# Fitting a helical minibinder to a YCII-related domain-containing protein

How does a small protein grip a surface that offers few charges to pair with? The site on this bacterial YCII-related domain-containing protein is a largely nonpolar helix, together with tyrosines from a loop and a strand. A binder must cover these groups while keeping its own exterior suited to water.

The target sequence: MKHFLALAILCCLGFTASAQTQNPNYDKALADSLGADAYGMKPYVLAILKTGPNTTTDKEKLNDYFRGHMENIGRLAKEGKLVVAGPLGKNDKNYRGIFILDVKTVEEAQKLVETDPAIKAKVFEVELYLWYGSAALPVYLEAHSRIEQQKP

The starting minibinder, 92 residues long: GIQERLAHLKGMRAFGKALLAFLRAMRKHLKKEIKEAKENGASEDYLEELEEMLMIVKILITMMKKAYKEVQKQIKAAKQFIKMTQGEVDDD

Here is the predicted structure of the unmutated complex.
Amino acid sequence: MKHFLALAILCCLGFTASAQTQNPNYDKALADSLGADAYGMKPYVLAILKTGPNTTTDKEKLNDYFRGHMENIGRLAKEGKLVVAGPLGKNDKNYRGIFILDVKTVEEAQKLVETDPAIKAKVFEVELYLWYGSAALPVYLEAHSRIEQQKP
Amino acid sequence: GIQERLAHLKGMRAFGKALLAFLRAMRKHLKKEIKEAKENGASEDYLEELEEMLMIVKILITMMKKAYKEVQKQIKAAKQFIKMTQGEVDDD
């Protein structure tokens, strides 16, 4: 019995040491609150907006679509579903902008982007990709709220 | 690379599971032996020795449960990393 207990103590100590985290700055409470995995990461969905097949030049319609597009961005951000949104500069691939959505599946993301009137009208098309990024990504939003003087 | 890390972690999980099972069997055996020793009028020194061993085994079980959970978390993260970067994970 005692010989088995001594061996068990050594095995348990070795196992525990092998399982131990190596990051001295690790904050378990913060990681848990952000939904981080052991690498500090979580899944998101990246949306790439492209020029769609609706090539209307009707200025009033385009203004309405873009107004609805901007309102939809604001709504999704307020709901905590949209973490990053931004236009791309002019390019030869007709890529217009990106979203990073805080949802776990492409199917969830598809439902969210379909609420955008510019996407519904096919002024934009969207490609959706699972994206593996830092669980800390949404933390920047607090600082962003303090640096925008006016909303677009 | 990450596939070799996952295989190593799975090996650790299997070993940790076996070690926990062994510790729980030791705990069960020690509890039974203490009860029988008391019924049979064993010496105070013998009973104290058994109680000390039982206390140590209980501490080891608590320590191992925490370490085992850490290994499981690392396996889950490694599988997610493979899925998101390489597209497939062996889930067995």

Two binder helices lie against the target helix, and the second continues toward the target's Tyr39 and Tyr132. All structures and binding effects here are computed predictions, not laboratory measurements. Each step alters the template, meaning the best design so far, and is compared with it.

## Step 1: M84K

If M84K were adopted, would it be worth keeping for binding?

Prediction: Yes, binding improves with it. In helix 2, the binder's Met84 rests against the target's Leu130, Trp131 and Tyr132, whereas lysine keeps only Tyr132. The binder's Thr85 also reaches that tyrosine, while its Ala77 eases away from target residues Asp37 to Tyr39. Lysine may suit a partly exposed position, but the contacts alone do not explain the gain. M84K enters the template.

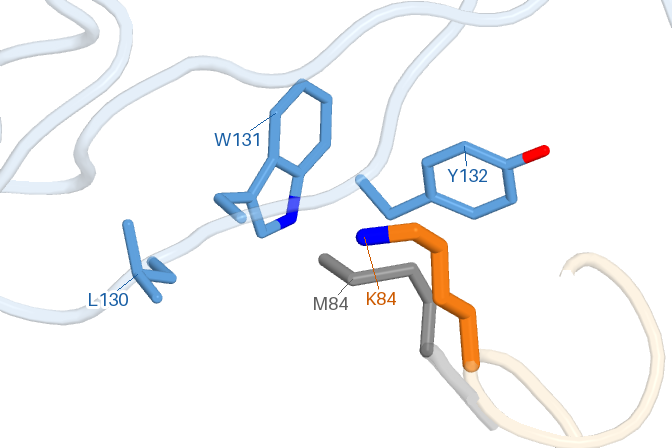
M84K beside the target's Leu130, Trp131 and Tyr132, with the old side chain gray, the new one orange and target residues blue. In every panel, a dashed line is a polar contact in that particular model; the text follows the consensus of the predictions, so the two can differ.

## Step 2: E70L

After E70L, how well does this binder bind?

Prediction: Probably better than before. The binder's Glu70, in helix 2, only grazes the target's Ala19, and leucine lightly brushes both Ala19 and Gln20. With so little new contact, the benefit may come from removing a charge near the target helix or from leucine's preference for helices. E70L is carried forward.

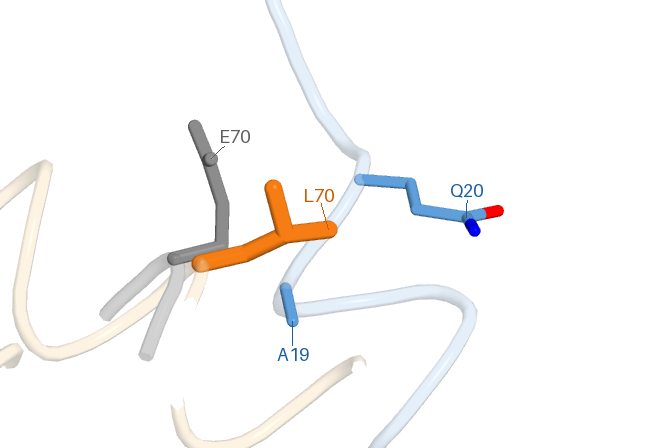
E70L with the target's Ala19 and Gln20.

## Step 3: I2K, V57S, L70I and F81R

Suppose I2K, V57S, L70I and F81R were present. Would this be a better or a poorer binder?

Prediction: A far poorer one. In the template, Ile2 of helix 1 and Phe81 of helix 2 meet the target's Tyr39, and Phe81 also meets its Tyr132. The binder's Val57 and Leu70 skim the target helix. The variant cannot be placed reliably, so its contacts are unknown. Putting charges into a nonpolar cluster is a plausible cause, but no substitution is isolated. The template stands.

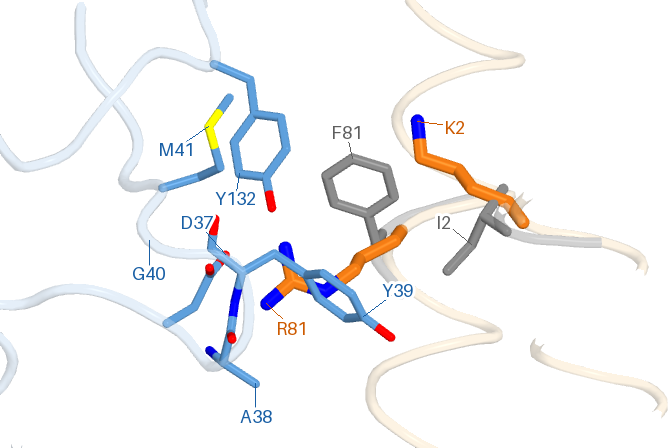
F81R and I2K near the target's Tyr39, Met41 and Tyr132, with the variant laid onto the template's pose.

## Step 4: Q72L

With Q72L, does the binder become more or less sticky toward the target?

Prediction: It stays about equally sticky. Neither glutamine nor leucine at this helix 2 position makes lasting contact with the target, so the added nonpolar surface presumably has nothing to cover. The template keeps Gln72.

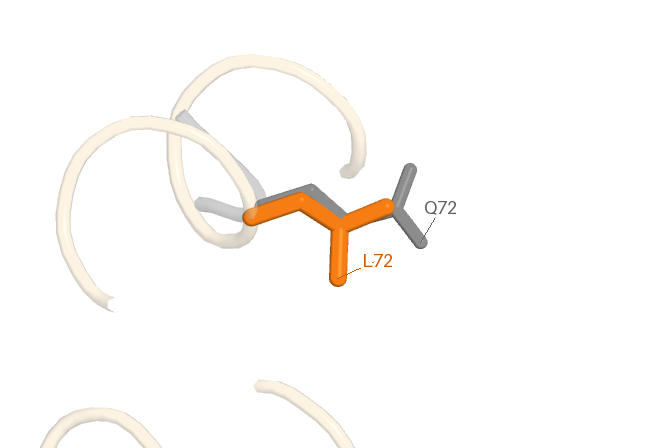
Q72L, with no target residue near enough to draw.

## Step 5: E49R, I56M, A78Y and K84R

If E49R, I56M, A78Y and K84R were adopted, would they be worth keeping?

Prediction: No, binding declines sharply. All lie in helix 2. The binder's Glu49 forms a salt bridge with the target's Lys2, whereas arginine, positive like lysine, loses touch with the target. Met56 retains the old contacts with the target's Leu5 and Ile9. Tyr78 presses on the target's Tyr39, which the binder's Ile2 leaves, and Arg84 reaches the target's Pro43 as well as Tyr132. The broken charge pair may outweigh these additions, though the blame could be shared. None is kept.

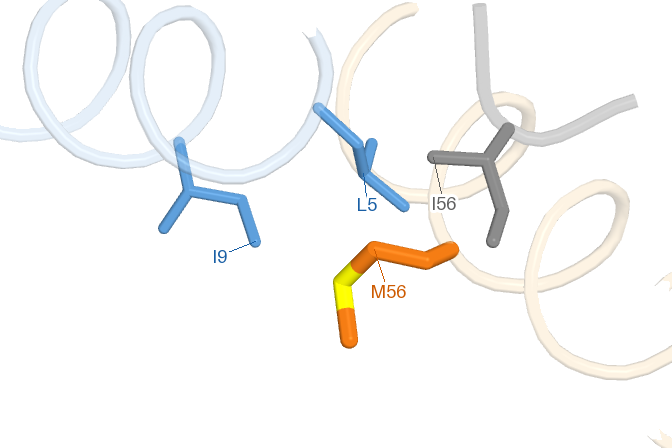
I56M with the target's Leu5 and Ile9.

## Step 6: F81L

After F81L, how well does the binder hold its target?

Prediction: Probably much less well than before. The binder's Phe81 spans the target's Tyr39 and Tyr132. Leucine reaches only Tyr132, and the binder's Ile2 loses Tyr39 too. Because this substitution comes alone, it suggests that a broad, flat ring holds the cluster together. Phe81 stays in the template.

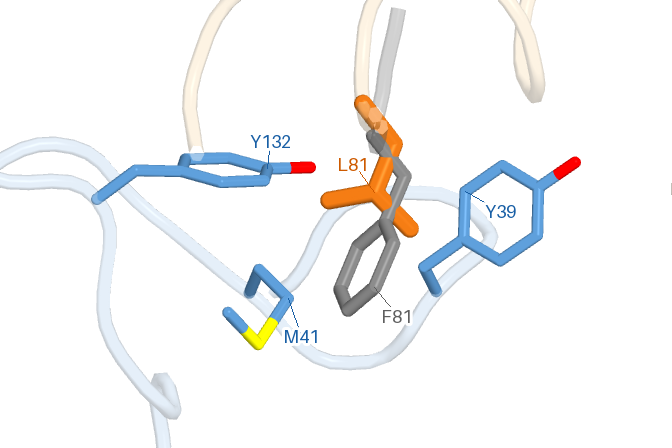
F81L with the target's Tyr39, Met41 and Tyr132.

## Step 7: A21K, M63I, L70R and K83R

Suppose A21K, M63I, L70R and K83R were present. What kind of binder would result?

Prediction: A poorer one. In helix 2, the binder's Met63 lies across the target's Cys12, Leu13 and Thr16, while the shorter, branched isoleucine merely brushes Thr16. Arg70 puts a charge beside the target's Thr16 and Ala19. Binder positions 21 and 83 stay clear of the target. Lost reach at 63 or the charge at 70 could be responsible, and the template is unchanged.

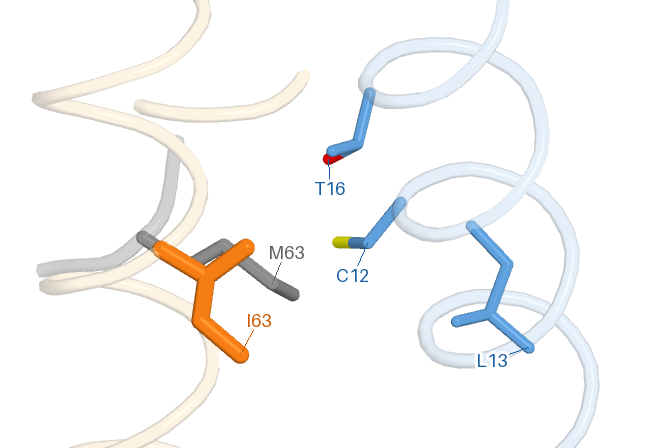
M63I with the target's Cys12, Leu13 and Thr16.

## Step 8: M12S, E49Q, L60M and M63R

With M12S, E49Q, L60M and M63R, how does stickiness toward the target change?

Prediction: The binder becomes far less sticky. Its Met12, in helix 1, covers the target's Phe15, Ser18 and Ala19, but serine hardly reaches Phe15. Gln49 touches the target's Lys2 without a salt bridge. Met60 keeps the target's Cys12 but gives up Ala8 and Ile9, and Arg63 only skims its Thr16. The binder's own Phe15 also parts from the target's Phe15. A new contact between binder Phe22 and target Ala8 apparently cannot offset such widespread losses. The set is dropped.

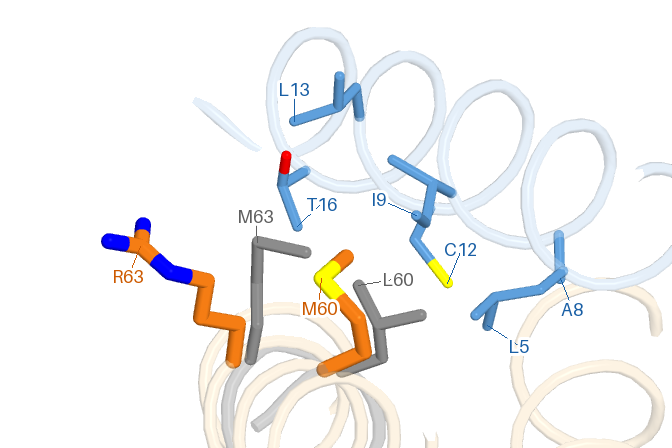
L60M and M63R along the target helix, including Ala8, Ile9, Cys12 and Thr16.

## Step 9: E88P

If E88P were adopted, would it be worth keeping for binding?

Prediction: Not especially; binding barely changes. Binder position 88 sits in the loop after helix 2 and has no stable target contact with either side chain. Proline restricts the backbone, which this tail seems to tolerate. The template retains Glu88.

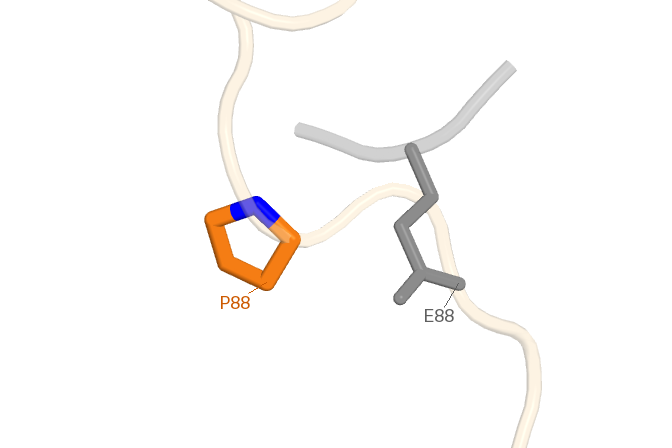
E88P, with the old binder laid onto the new pose and no target residue close enough to show.

## Step 10: L20I, E51Q, M55A and Q80K

After L20I, E51Q, M55A and Q80K, how well does this binder bind?

Prediction: Probably about as well as before. Binder position 20 is in helix 1 and the others are in helix 2, and none engages the target steadily before or after. The binder's Phe81 picks up the target's Met41 without evident benefit. These substitutions are left behind.

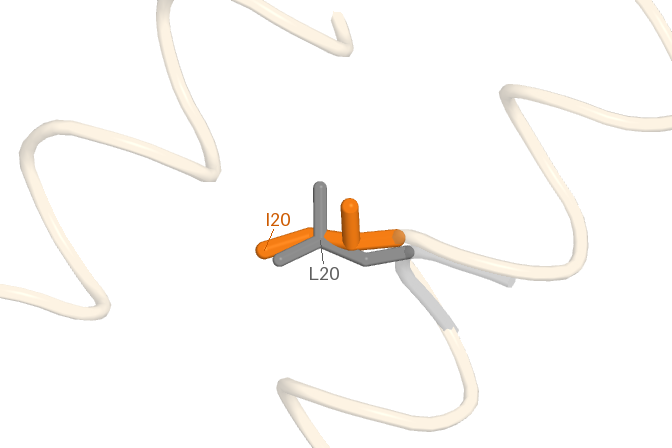
L20I, with no target residue within drawing range.

## Step 11: M12H, V57M, L60V and K84M

Suppose M12H, V57M, L60V and K84M were present. Would the binder be better or poorer?

Prediction: Much poorer. The binder's His12 gains a hydrogen bond to the target's Ser18 but loses Ala19, and Met57 settles against the target's Leu5. The smaller Val60 no longer reaches the target's Ala8 or Ile9, while binder Ile56 and Met63 lose target Ile9 and Cys12, respectively. Met84 recovers its original contacts, reversing step 1. That reversal and looser packing around position 60 are both reasonable suspects. The template holds.

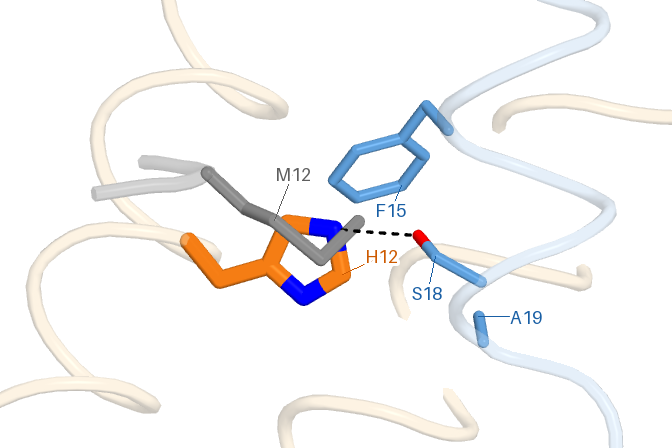
M12H with the target's Phe15, Ser18 and Ala19.

## Step 12: V57F

With V57F, does the binder grow more or less sticky?

Prediction: Neither; it is about as sticky as before. In helix 2, phenylalanine leans on the target's Leu5, which valine scarcely reaches. However, the binder's Met26 loses that same leucine, so one contact may simply replace another. Val57 remains.

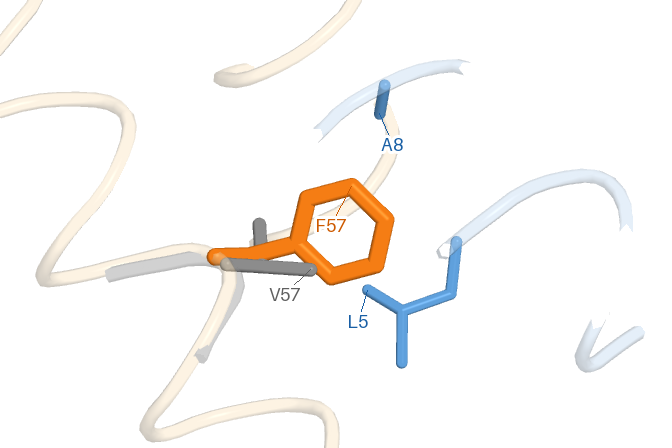
V57F with the target's Leu5 and Ala8.

## Step 13: K28A, H29F, A77D and F81Y

If K28A, H29F, A77D and F81Y were adopted, would they be worth keeping?

Prediction: Yes, binding improves with them. In binder helix 1, position 28 stays off the target, while Phe29 offers the target's Met1 a less polar ring than histidine does. In helix 2, Asp77 sits against the target's Ala38, which alanine only brushes. Tyr81 preserves the aromatic contact with the target's Tyr39 and Tyr132. No single substitution can take the credit, and all four join the template.

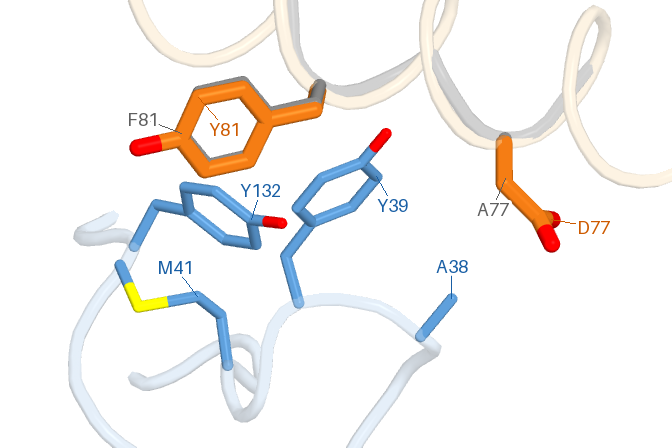
F81Y and A77D with the target's Ala38, Tyr39, Met41 and Tyr132.

## Step 14: Y81V

After Y81V, how well does this binder bind?

Prediction: Probably far less well than before. Valine still touches the target's Tyr39 and Tyr132, but the binder's Lys84 loses Tyr132. A small, branched side chain presumably cannot supply the surface of a ring, even with the same neighbors. The template keeps Tyr81.

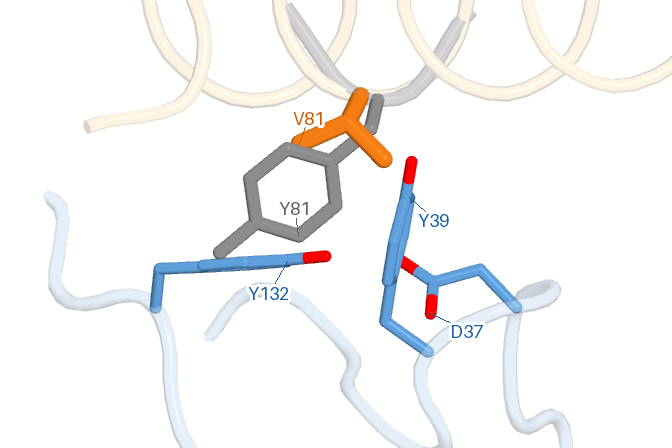
Y81V with the target's Asp37, Tyr39 and Tyr132, the old binder laid onto the new pose.

## Step 15: Y81L

Suppose Y81L were present. How would this binder compare with the template?

Prediction: It is a much poorer binder. Like tyrosine, leucine meets the target's Tyr39 and Tyr132, yet the binder's Ile2 loses Tyr39, as in step 6. Nonpolar character alone seems insufficient here, and aromatic shape is the likely missing feature. Tyr81 stays.

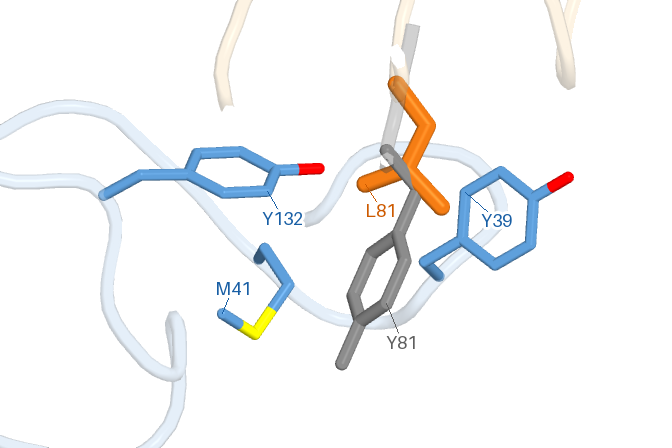
Y81L with the target's Tyr39, Met41 and Tyr132.

## Step 16: A21K

With A21K alone, does the binder's stickiness change?

Prediction: No, it is about equally sticky. This helix 1 position has no persistent target contact as alanine or lysine. That suggests the decline in step 7 comes from the accompanying substitutions. The template keeps Ala21.

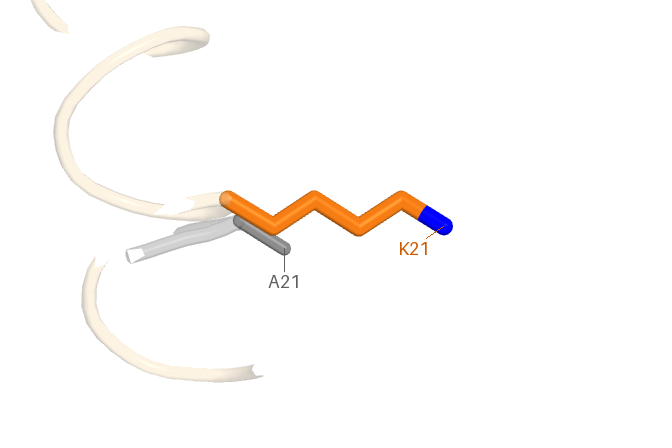
A21K, with no target residue close enough to appear.

## What does this target want?

The best design overall is the template from step 13, carrying K28A, H29F, E70L, A77D, F81Y and M84K. It is predicted to bind far better than the start, with a confidently modelled interface.

Its sequence: GIQERLAHLKGMRAFGKALLAFLRAMRAFLKKEIKEAKENGASEDYLEELEEMLMIVKILITMMKKAYKLVQKQIKDAKQYIKKTQGEVDDD

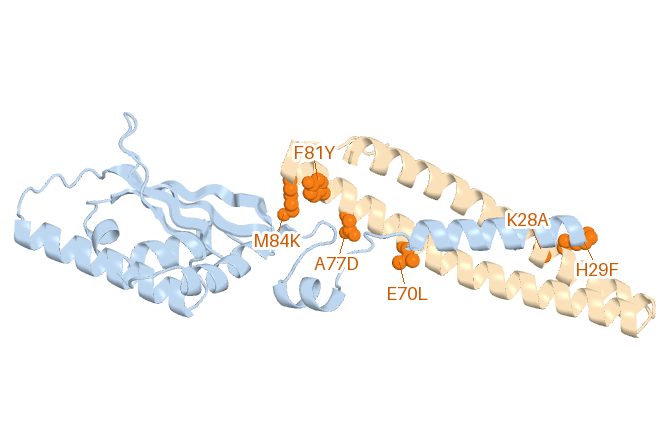
The whole final complex, with the target pale blue, the binder pale orange and side chains that differ from the start as orange spheres.

The predictions most clearly favor an aromatic ring at binder position 81, against the target's Tyr39 and Tyr132, with the binder's Ile2 close by. They also favor lysine over methionine at 84 and leucine over glutamate at 70.

Along the target helix, the evidence comes mostly from grouped substitutions and is less certain. It favors long nonpolar side chains such as the binder's Met12, Leu60 and Met63, plus an acid at 49 facing the target's Lys2. The binder's Phe29 and Asp77 belong to a favorable set, though their separate contributions are unknown.

The changes to avoid, by these predictions, are trading the ring at 81 for an aliphatic group, shortening or charging the nonpolar residues that cover the target helix, and breaking the salt bridge. Substitutions away from the interface are expected to do little.